Biochemist: The target is a Flavobacteriales nucleotide pyrophosphohydrolase, possibly just one domain: MDKKKILQLILEERQKQDEKWGEQNHNIYKWLAILGEEVGEVNKAVLEDNYKDVIDELVQIGAVTVAMIESLERNRK

The starting binder is an antibody Fv: VH: QVQLQQWGAGLLKPSETLSLTCAVYGGSFRGYAFSWIRQPPGKGLEWIGEIHPRGVTFYNPSLKSRVTMSVDTSKNQFSLKVSSVTAADTAVYFCARVQAENVAMDVWGKGTTVTVSS VL: QSVLTQPPSASGTPGQRVSISCSGSSSNIGLNNVWWYQQLPGTAPKLLIFNNNRRPSGVPDRFSGSKSGTSASLAISGLRSEDEADYYCAAEEYDGPYDVFGTGTKVTVL

Where does it sit?

Structural biologist: Every structure and binding effect here is computed, not measured. Numbering is sequential along each chain, with H: for heavy, L: for light and no prefix for the target. The site includes W21, a loop from G22 to N27, and a helical face running from Y29 to K44. The heavy chain covers most of that face, and the light chain follows the loop and reaches N75.

Biochemist: Is H:H52→F likely to make the binder stickier?

Structural biologist: Yes, likely stickier, so it becomes the current lead. In CDR-H2, histidine rests only against A33, while phenylalanine also reaches K30 and E37. Its larger, nonpolar ring probably suits the alanine and the hydrocarbon stems of those charged neighbours. L:E92 also gains a salt bridge to K30.

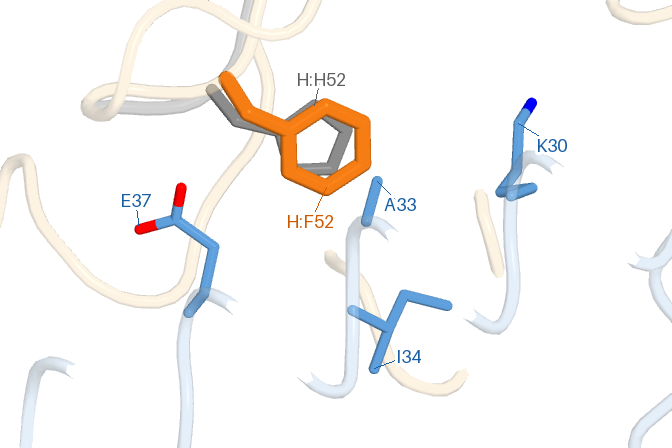
H:H52→F, with the old side chain gray, the new one orange, and target residues K30, A33, I34 and E37 blue. These views use one predicted model apiece and draw its polar contacts as dashes; the text follows the consensus of the predictions, so the two can differ.

Biochemist: If the current lead acquires H:E101→D/L:P97→N, which way does binding move?

Structural biologist: Downward, most likely. In CDR-H3, aspartate still touches W21 but puts its negative charge near E38. In CDR-L3, asparagine keeps the Y29 contact and hydrogen-bonds to N27, but the backbones of L:E93 and L:G96 lose their bonds to N27. Repulsion or a loop loosened without proline could be responsible.

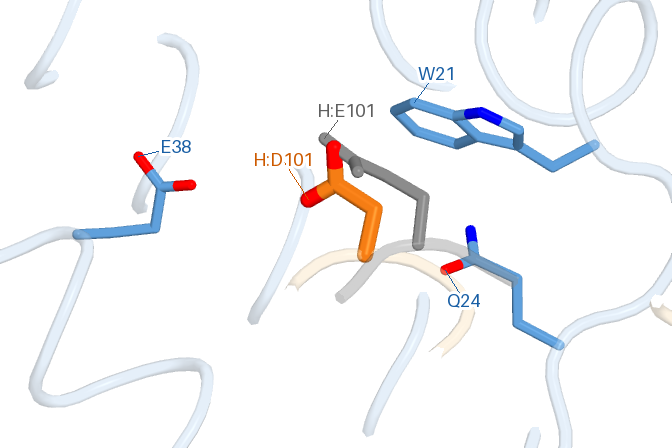
H:H101's position showing H:E101→D, with target residues W21, Q24 and E38.

Biochemist: Explain what H:F52→A/L:Y94→L does to binding.

Structural biologist: It is predicted to impair binding severely. The substitutions remove one ring from K30, A33 and E37, and another, in CDR-L3, from N27 and N75. This variant cannot be placed reliably on the target, so lost packing is only a plausible explanation.

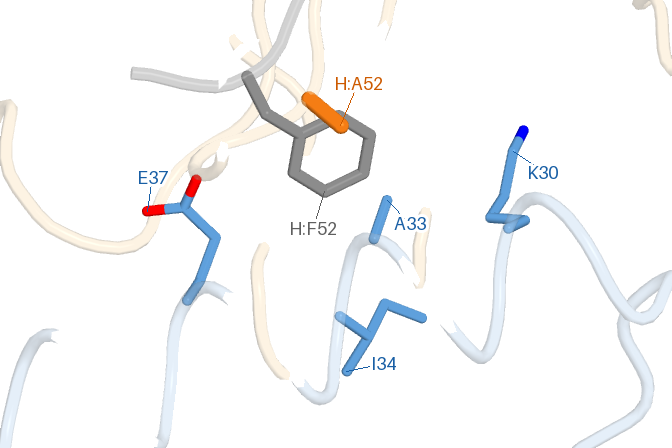
H:F52→A laid onto the earlier design's pose, with target residues K30, A33, I34 and E37.

Biochemist: Is H:R30→E likely to make it stickier?

Structural biologist: No, likely unchanged, and the lead stays. This CDR-H1 arginine pairs with E41 but lies near the positive K44. Glutamate pairs with K44 instead, so this mixed patch seems to accommodate either charge.

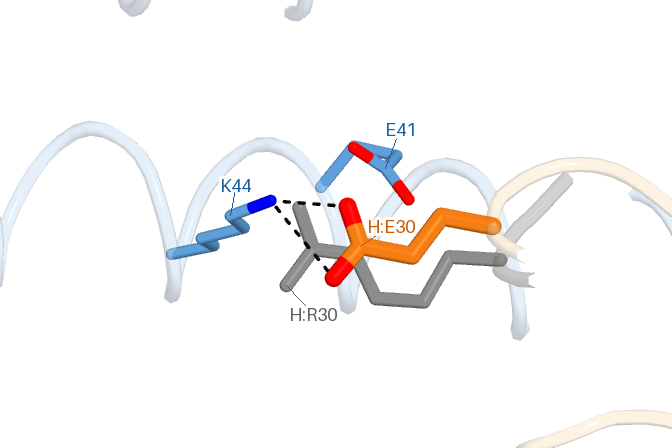
H:R30→E with target residues E41 and K44.

Biochemist: Suppose the lead takes H:R30→K/H:E101→H. Where does binding go?

Structural biologist: Upward, most likely, and both carry forward. Lysine still touches E41, but its salt bridge goes to E57, and the close approach to K44 disappears. Histidine stays against W21, adding a hydrogen bond to Q24 and a backbone bond to H26. Removing an acid near E38 may help too, though neither substitution can take the credit alone.

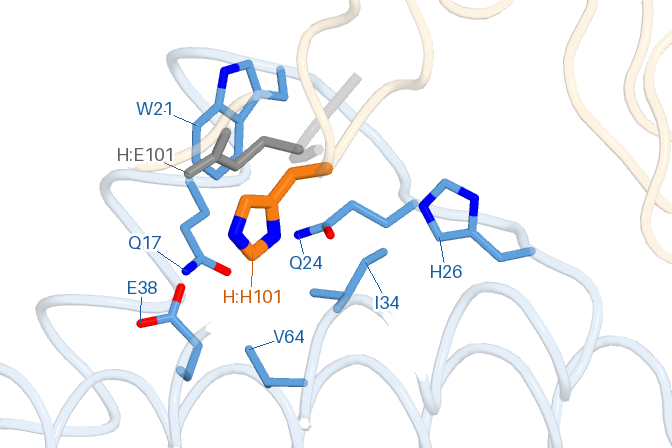
H:E101→H with target residues including W21, Q24, H26 and E38.

Biochemist: What does L:R54→K/L:G96→T do?

Structural biologist: It leaves predicted binding about the same, so neither is kept. In CDR-L2, lysine retains G22 but gives up arginine's W21 contact and its bond to the E19 backbone. Threonine preserves glycine's backbone bond to N27. Those arginine contacts appear dispensable.

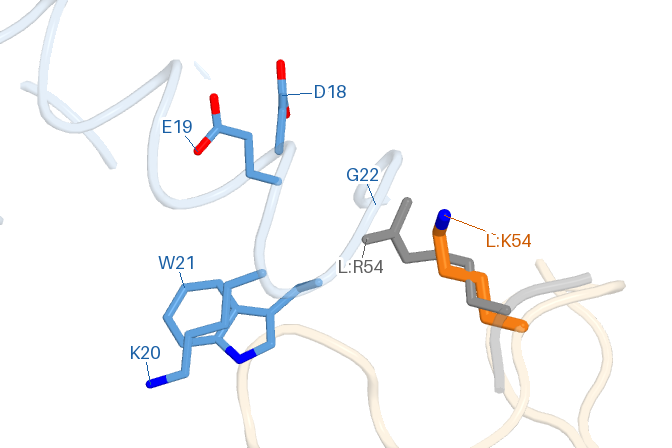
L:R54→K with target residues D18 through G22.

Biochemist: Would L:L31→R/L:E92→Q make the binder stickier?

Structural biologist: Yes, likely stickier, and this becomes the current lead. In CDR-L1, arginine keeps leucine's contact with N75 and adds a backbone hydrogen bond to it, despite nearby K77. In CDR-L3, glutamine loses the K30 salt bridge but adds a bond to N27 while holding H26. Since H:E50 and L:D99 already pair with K30, a neutral amide may serve well here, although the substitutions' effects cannot be separated.

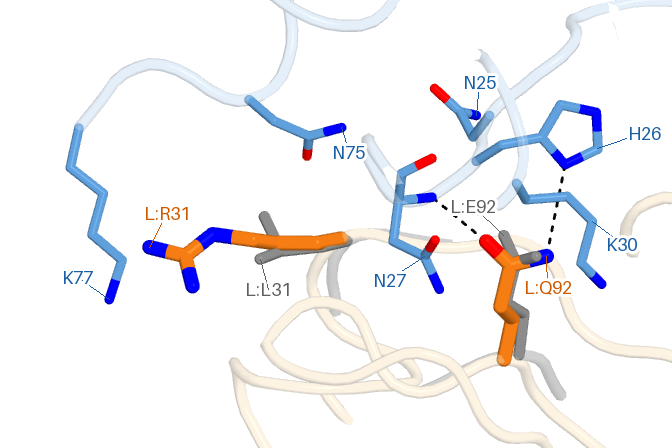
L:L31→R/L:E92→Q with target residues including H26, N27, K30, N75 and K77.

Biochemist: With H:P53→Y/H:R54→N, which direction would binding move?

Structural biologist: Sharply downward, most likely. Tyrosine replaces proline's packing against E37 with a backbone bond. Asparagine still touches E37 but loses arginine's salt bridges to E37 and E41 and its hold on G40. The bridge from H:K30 to E57 goes too. A short, neutral side chain probably serves this acidic patch poorly, and losing proline may also alter CDR-H2.

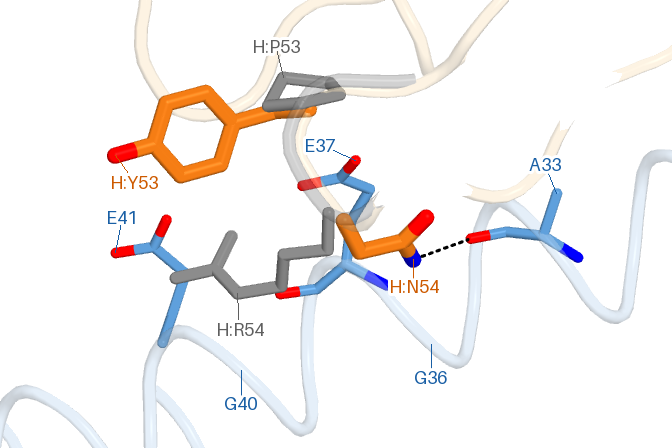
H:P53→Y/H:R54→N with target residues A33, G36, E37, G40 and E41.

Biochemist: Explain the effect of H:A100→T/L:R54→I.

Structural biologist: Modelled binding is essentially unchanged, and the lead stands. Where alanine only grazes the target, threonine meets I34 and makes a backbone bond to H26, but H:H101 loses its bonds to Q24 and H26. Isoleucine forfeits arginine's bonds to the E19 and K20 backbones and hardly reaches W21 or G22. Gains and losses may cancel, or each may matter little.

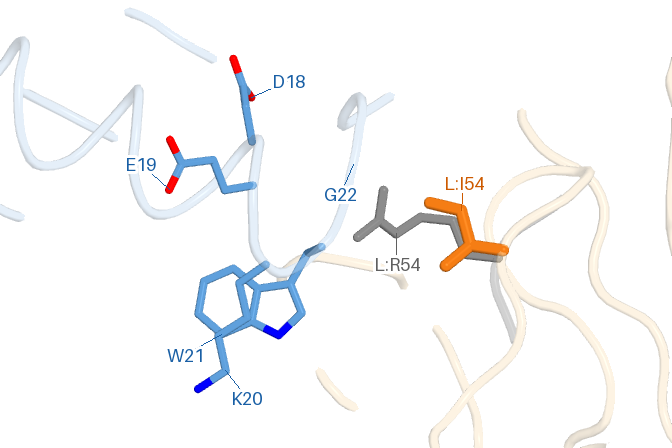
L:R54→I with target residues D18 through G22.

Biochemist: Is H:F52→L/L:F50→I likely to make it stickier?

Structural biologist: No, likely less sticky. Leucine keeps A33 and E37 but loses K30. The framework residue L:F50 lies against W21, whereas isoleucine finds no lasting contact. At either position, a branched side chain may cover the surface less well than a ring.

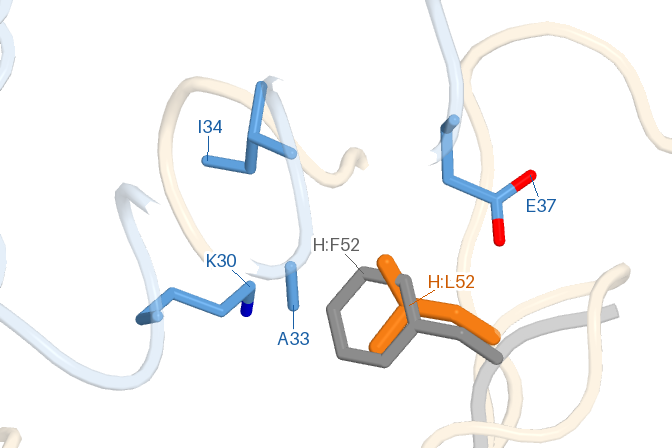
H:F52→L with target residues K30, A33, I34 and E37.

Biochemist: If the lead acquires H:F52→H/L:F50→Y, where does binding go?

Structural biologist: Downward, most likely. Histidine retreats to A33 alone, and tyrosine leaves W21 and just brushes K20. Both are still aromatic but more polar. The earlier single substitution suggests that histidine explains at least part of the loss.

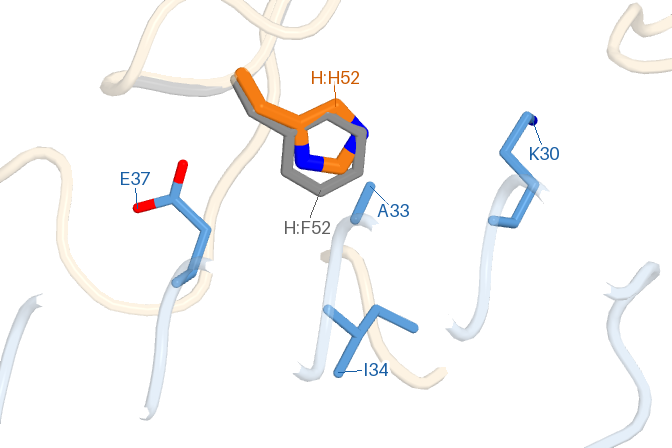
H:F52→H with target residues K30, A33, I34 and E37.

Biochemist: What does L:N32→R/L:Y94→R do to binding?

Structural biologist: It is expected to impair it. L:R32 settles against H26 and N27, which asparagine only skims. However, L:R94 loses tyrosine's packing on N27 and N75, and the backbone bond from L:R31 to N75 disappears. Extra bulk and positive charge near K77 may unsettle this edge.

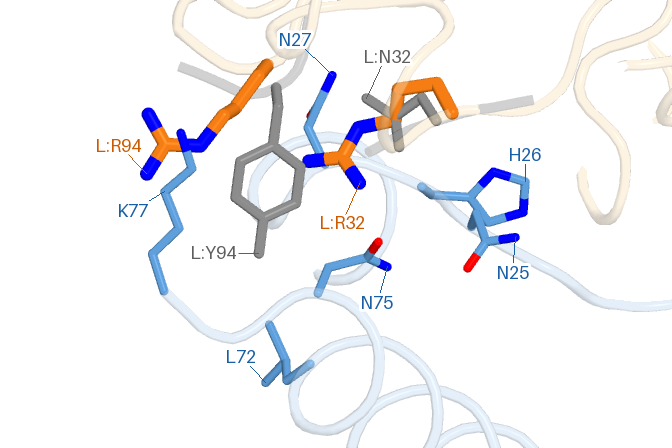
L:N32→R/L:Y94→R with target residues including H26, N27, N75 and K77.

Biochemist: Would H:N102→T/H:V103→Q make it stickier?

Structural biologist: Yes, likely stickier, and both join the current lead. Threonine touches W21 as asparagine does. Glutamine keeps valine's H26 contact and adds a hydrogen bond to K30, while H:H101 switches its bond from Q24 to E38. These polar contacts from CDR-H3 may outweigh the packing that H:F52 loses on K30 and L:Q92 on N27.

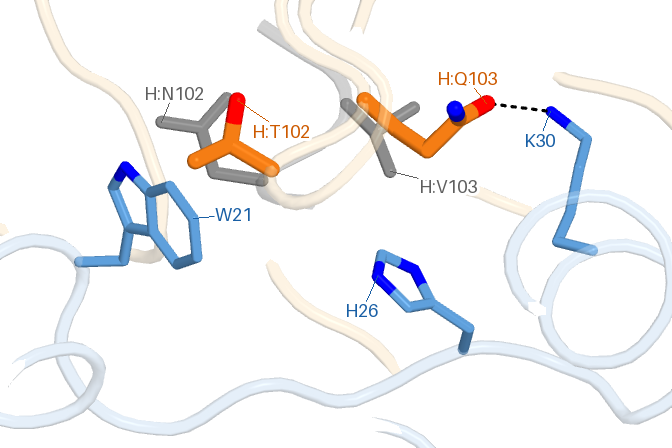
H:N102→T/H:V103→Q with target residues W21, H26 and K30.

Biochemist: Suppose it acquires H:V56→F/L:Q92→Y. Which way does binding move?

Structural biologist: Downward, most likely. Phenylalanine extends the CDR-H2 contact from A33 to L32. Tyrosine holds H26 and bonds to the N25 backbone, but loses glutamine's N27 bonds and K30 contact. The amide probably fits this polar loop better, though the phenylalanine could also contribute to the decline.

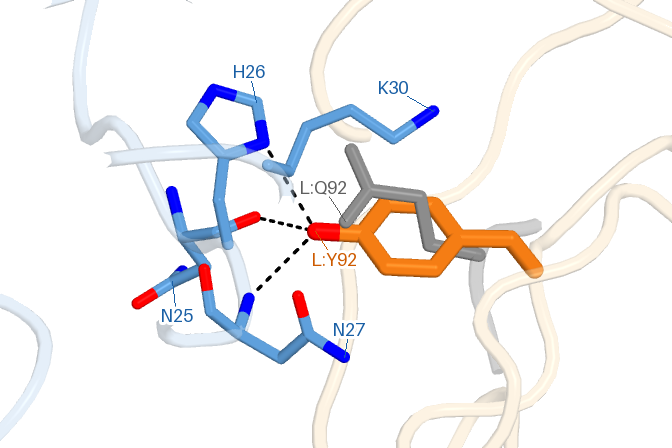
L:Q92→Y with target residues N25, H26, N27 and K30.

Biochemist: Explain what L:Y94→I/L:P97→L does.

Structural biologist: It weakens predicted binding. Isoleucine retains N27 but loses N75, and leucine meets Y29 as proline does. Nearby, L:Q92 and L:N32 both lose hold of H26, which suggests that CDR-L3 sits differently.

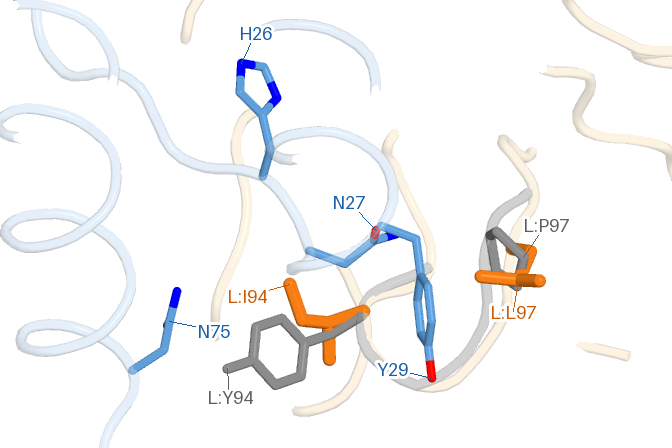
L:Y94→I/L:P97→L with target residues H26, N27, Y29 and N75.

Biochemist: Is H:F52→I/L:Y94→S likely to make it stickier?

Structural biologist: No, likely far less sticky. Isoleucine still meets A33 and E37, but its neighbours suffer: H:P53 loses E37, H:V56 loses A33, and H:R54 loses its E41 salt bridge. Serine gives up N75 and scarcely reaches N27. Isoleucine's branching near the backbone may displace CDR-H2, with serine's share uncertain.

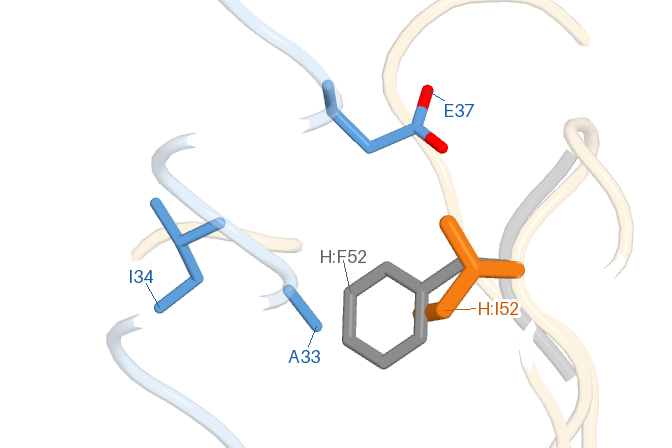
H:F52→I with target residues A33, I34 and E37.

Biochemist: With L:Y94→N/L:G96→Q, where would binding move?

Structural biologist: Probably nowhere, so the lead stays. Tyrosine's packing on N27 and N75 and glycine's backbone bond to N27 give way to glancing contacts, while H:F52 picks up I34. The contacts do not readily explain this tolerance, but it cautions against blaming the earlier declines on losing L:Y94 alone.

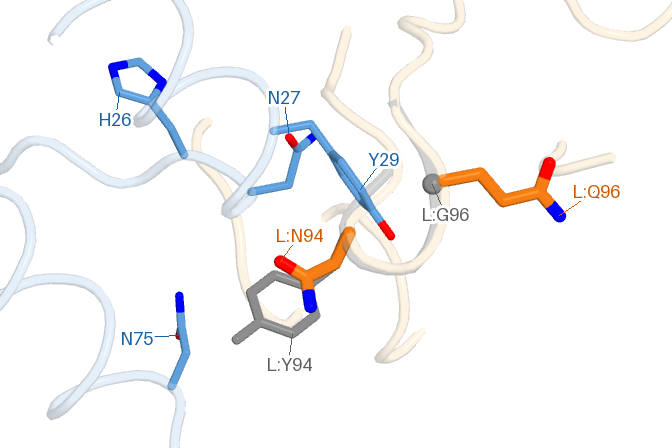
L:Y94→N/L:G96→Q with target residues H26, N27, Y29 and N75.

Biochemist: Which design comes out best overall?

Structural biologist: The one carrying H:R30→K/H:H52→F/H:E101→H/H:N102→T/H:V103→Q/L:L31→R/L:E92→Q, which is predicted to bind far better than the start: VH: QVQLQQWGAGLLKPSETLSLTCAVYGGSFKGYAFSWIRQPPGKGLEWIGEIFPRGVTFYNPSLKSRVTMSVDTSKNQFSLKVSSVTAADTAVYFCARVQAHTQAMDVWGKGTTVTVSS VL: QSVLTQPPSASGTPGQRVSISCSGSSSNIGRNNVWWYQQLPGTAPKLLIFNNNRRPSGVPDRFSGSKSGTSASLAISGLRSEDEADYYCAAQEYDGPYDVFGTGTKVTVL

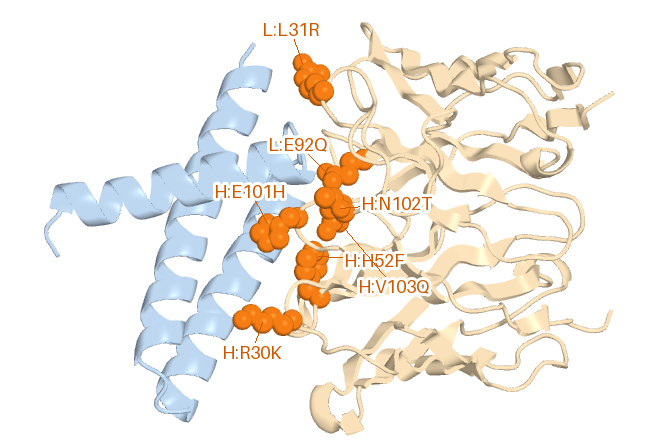
The final complex, with the target pale blue, the binder pale orange, and side chains that differ from the start as orange spheres.

Biochemist: What does this target want from a binder?

Structural biologist: On the helical face, the predictions favor a nonpolar ring, H:F52, over A33 and E37. That is the only gain isolated by a single substitution, so the other preferences are inferred from pairs. They favor H:P53 followed by the long, positive H:R54 against E37 and E41. Around W21, H26, N27 and K30, they favor uncharged hydrogen-bonding side chains, H:H101, H:Q103 and L:Q92, with L:F50 against W21 and L:R31 at N75. The acids H:E50 and L:D99 pair with K30, though no variant tests them.

There appears to be latitude at H:K30 and L:R54, and some at L:Y94 and L:G96. The predictions disfavor smaller, branched or more polar replacements for H:F52. They also count against variants that strip the positive charge from H:R54, put an acid in place of H:H101, swap L:Q92 for a bulky ring, or remove the proline at L:P97.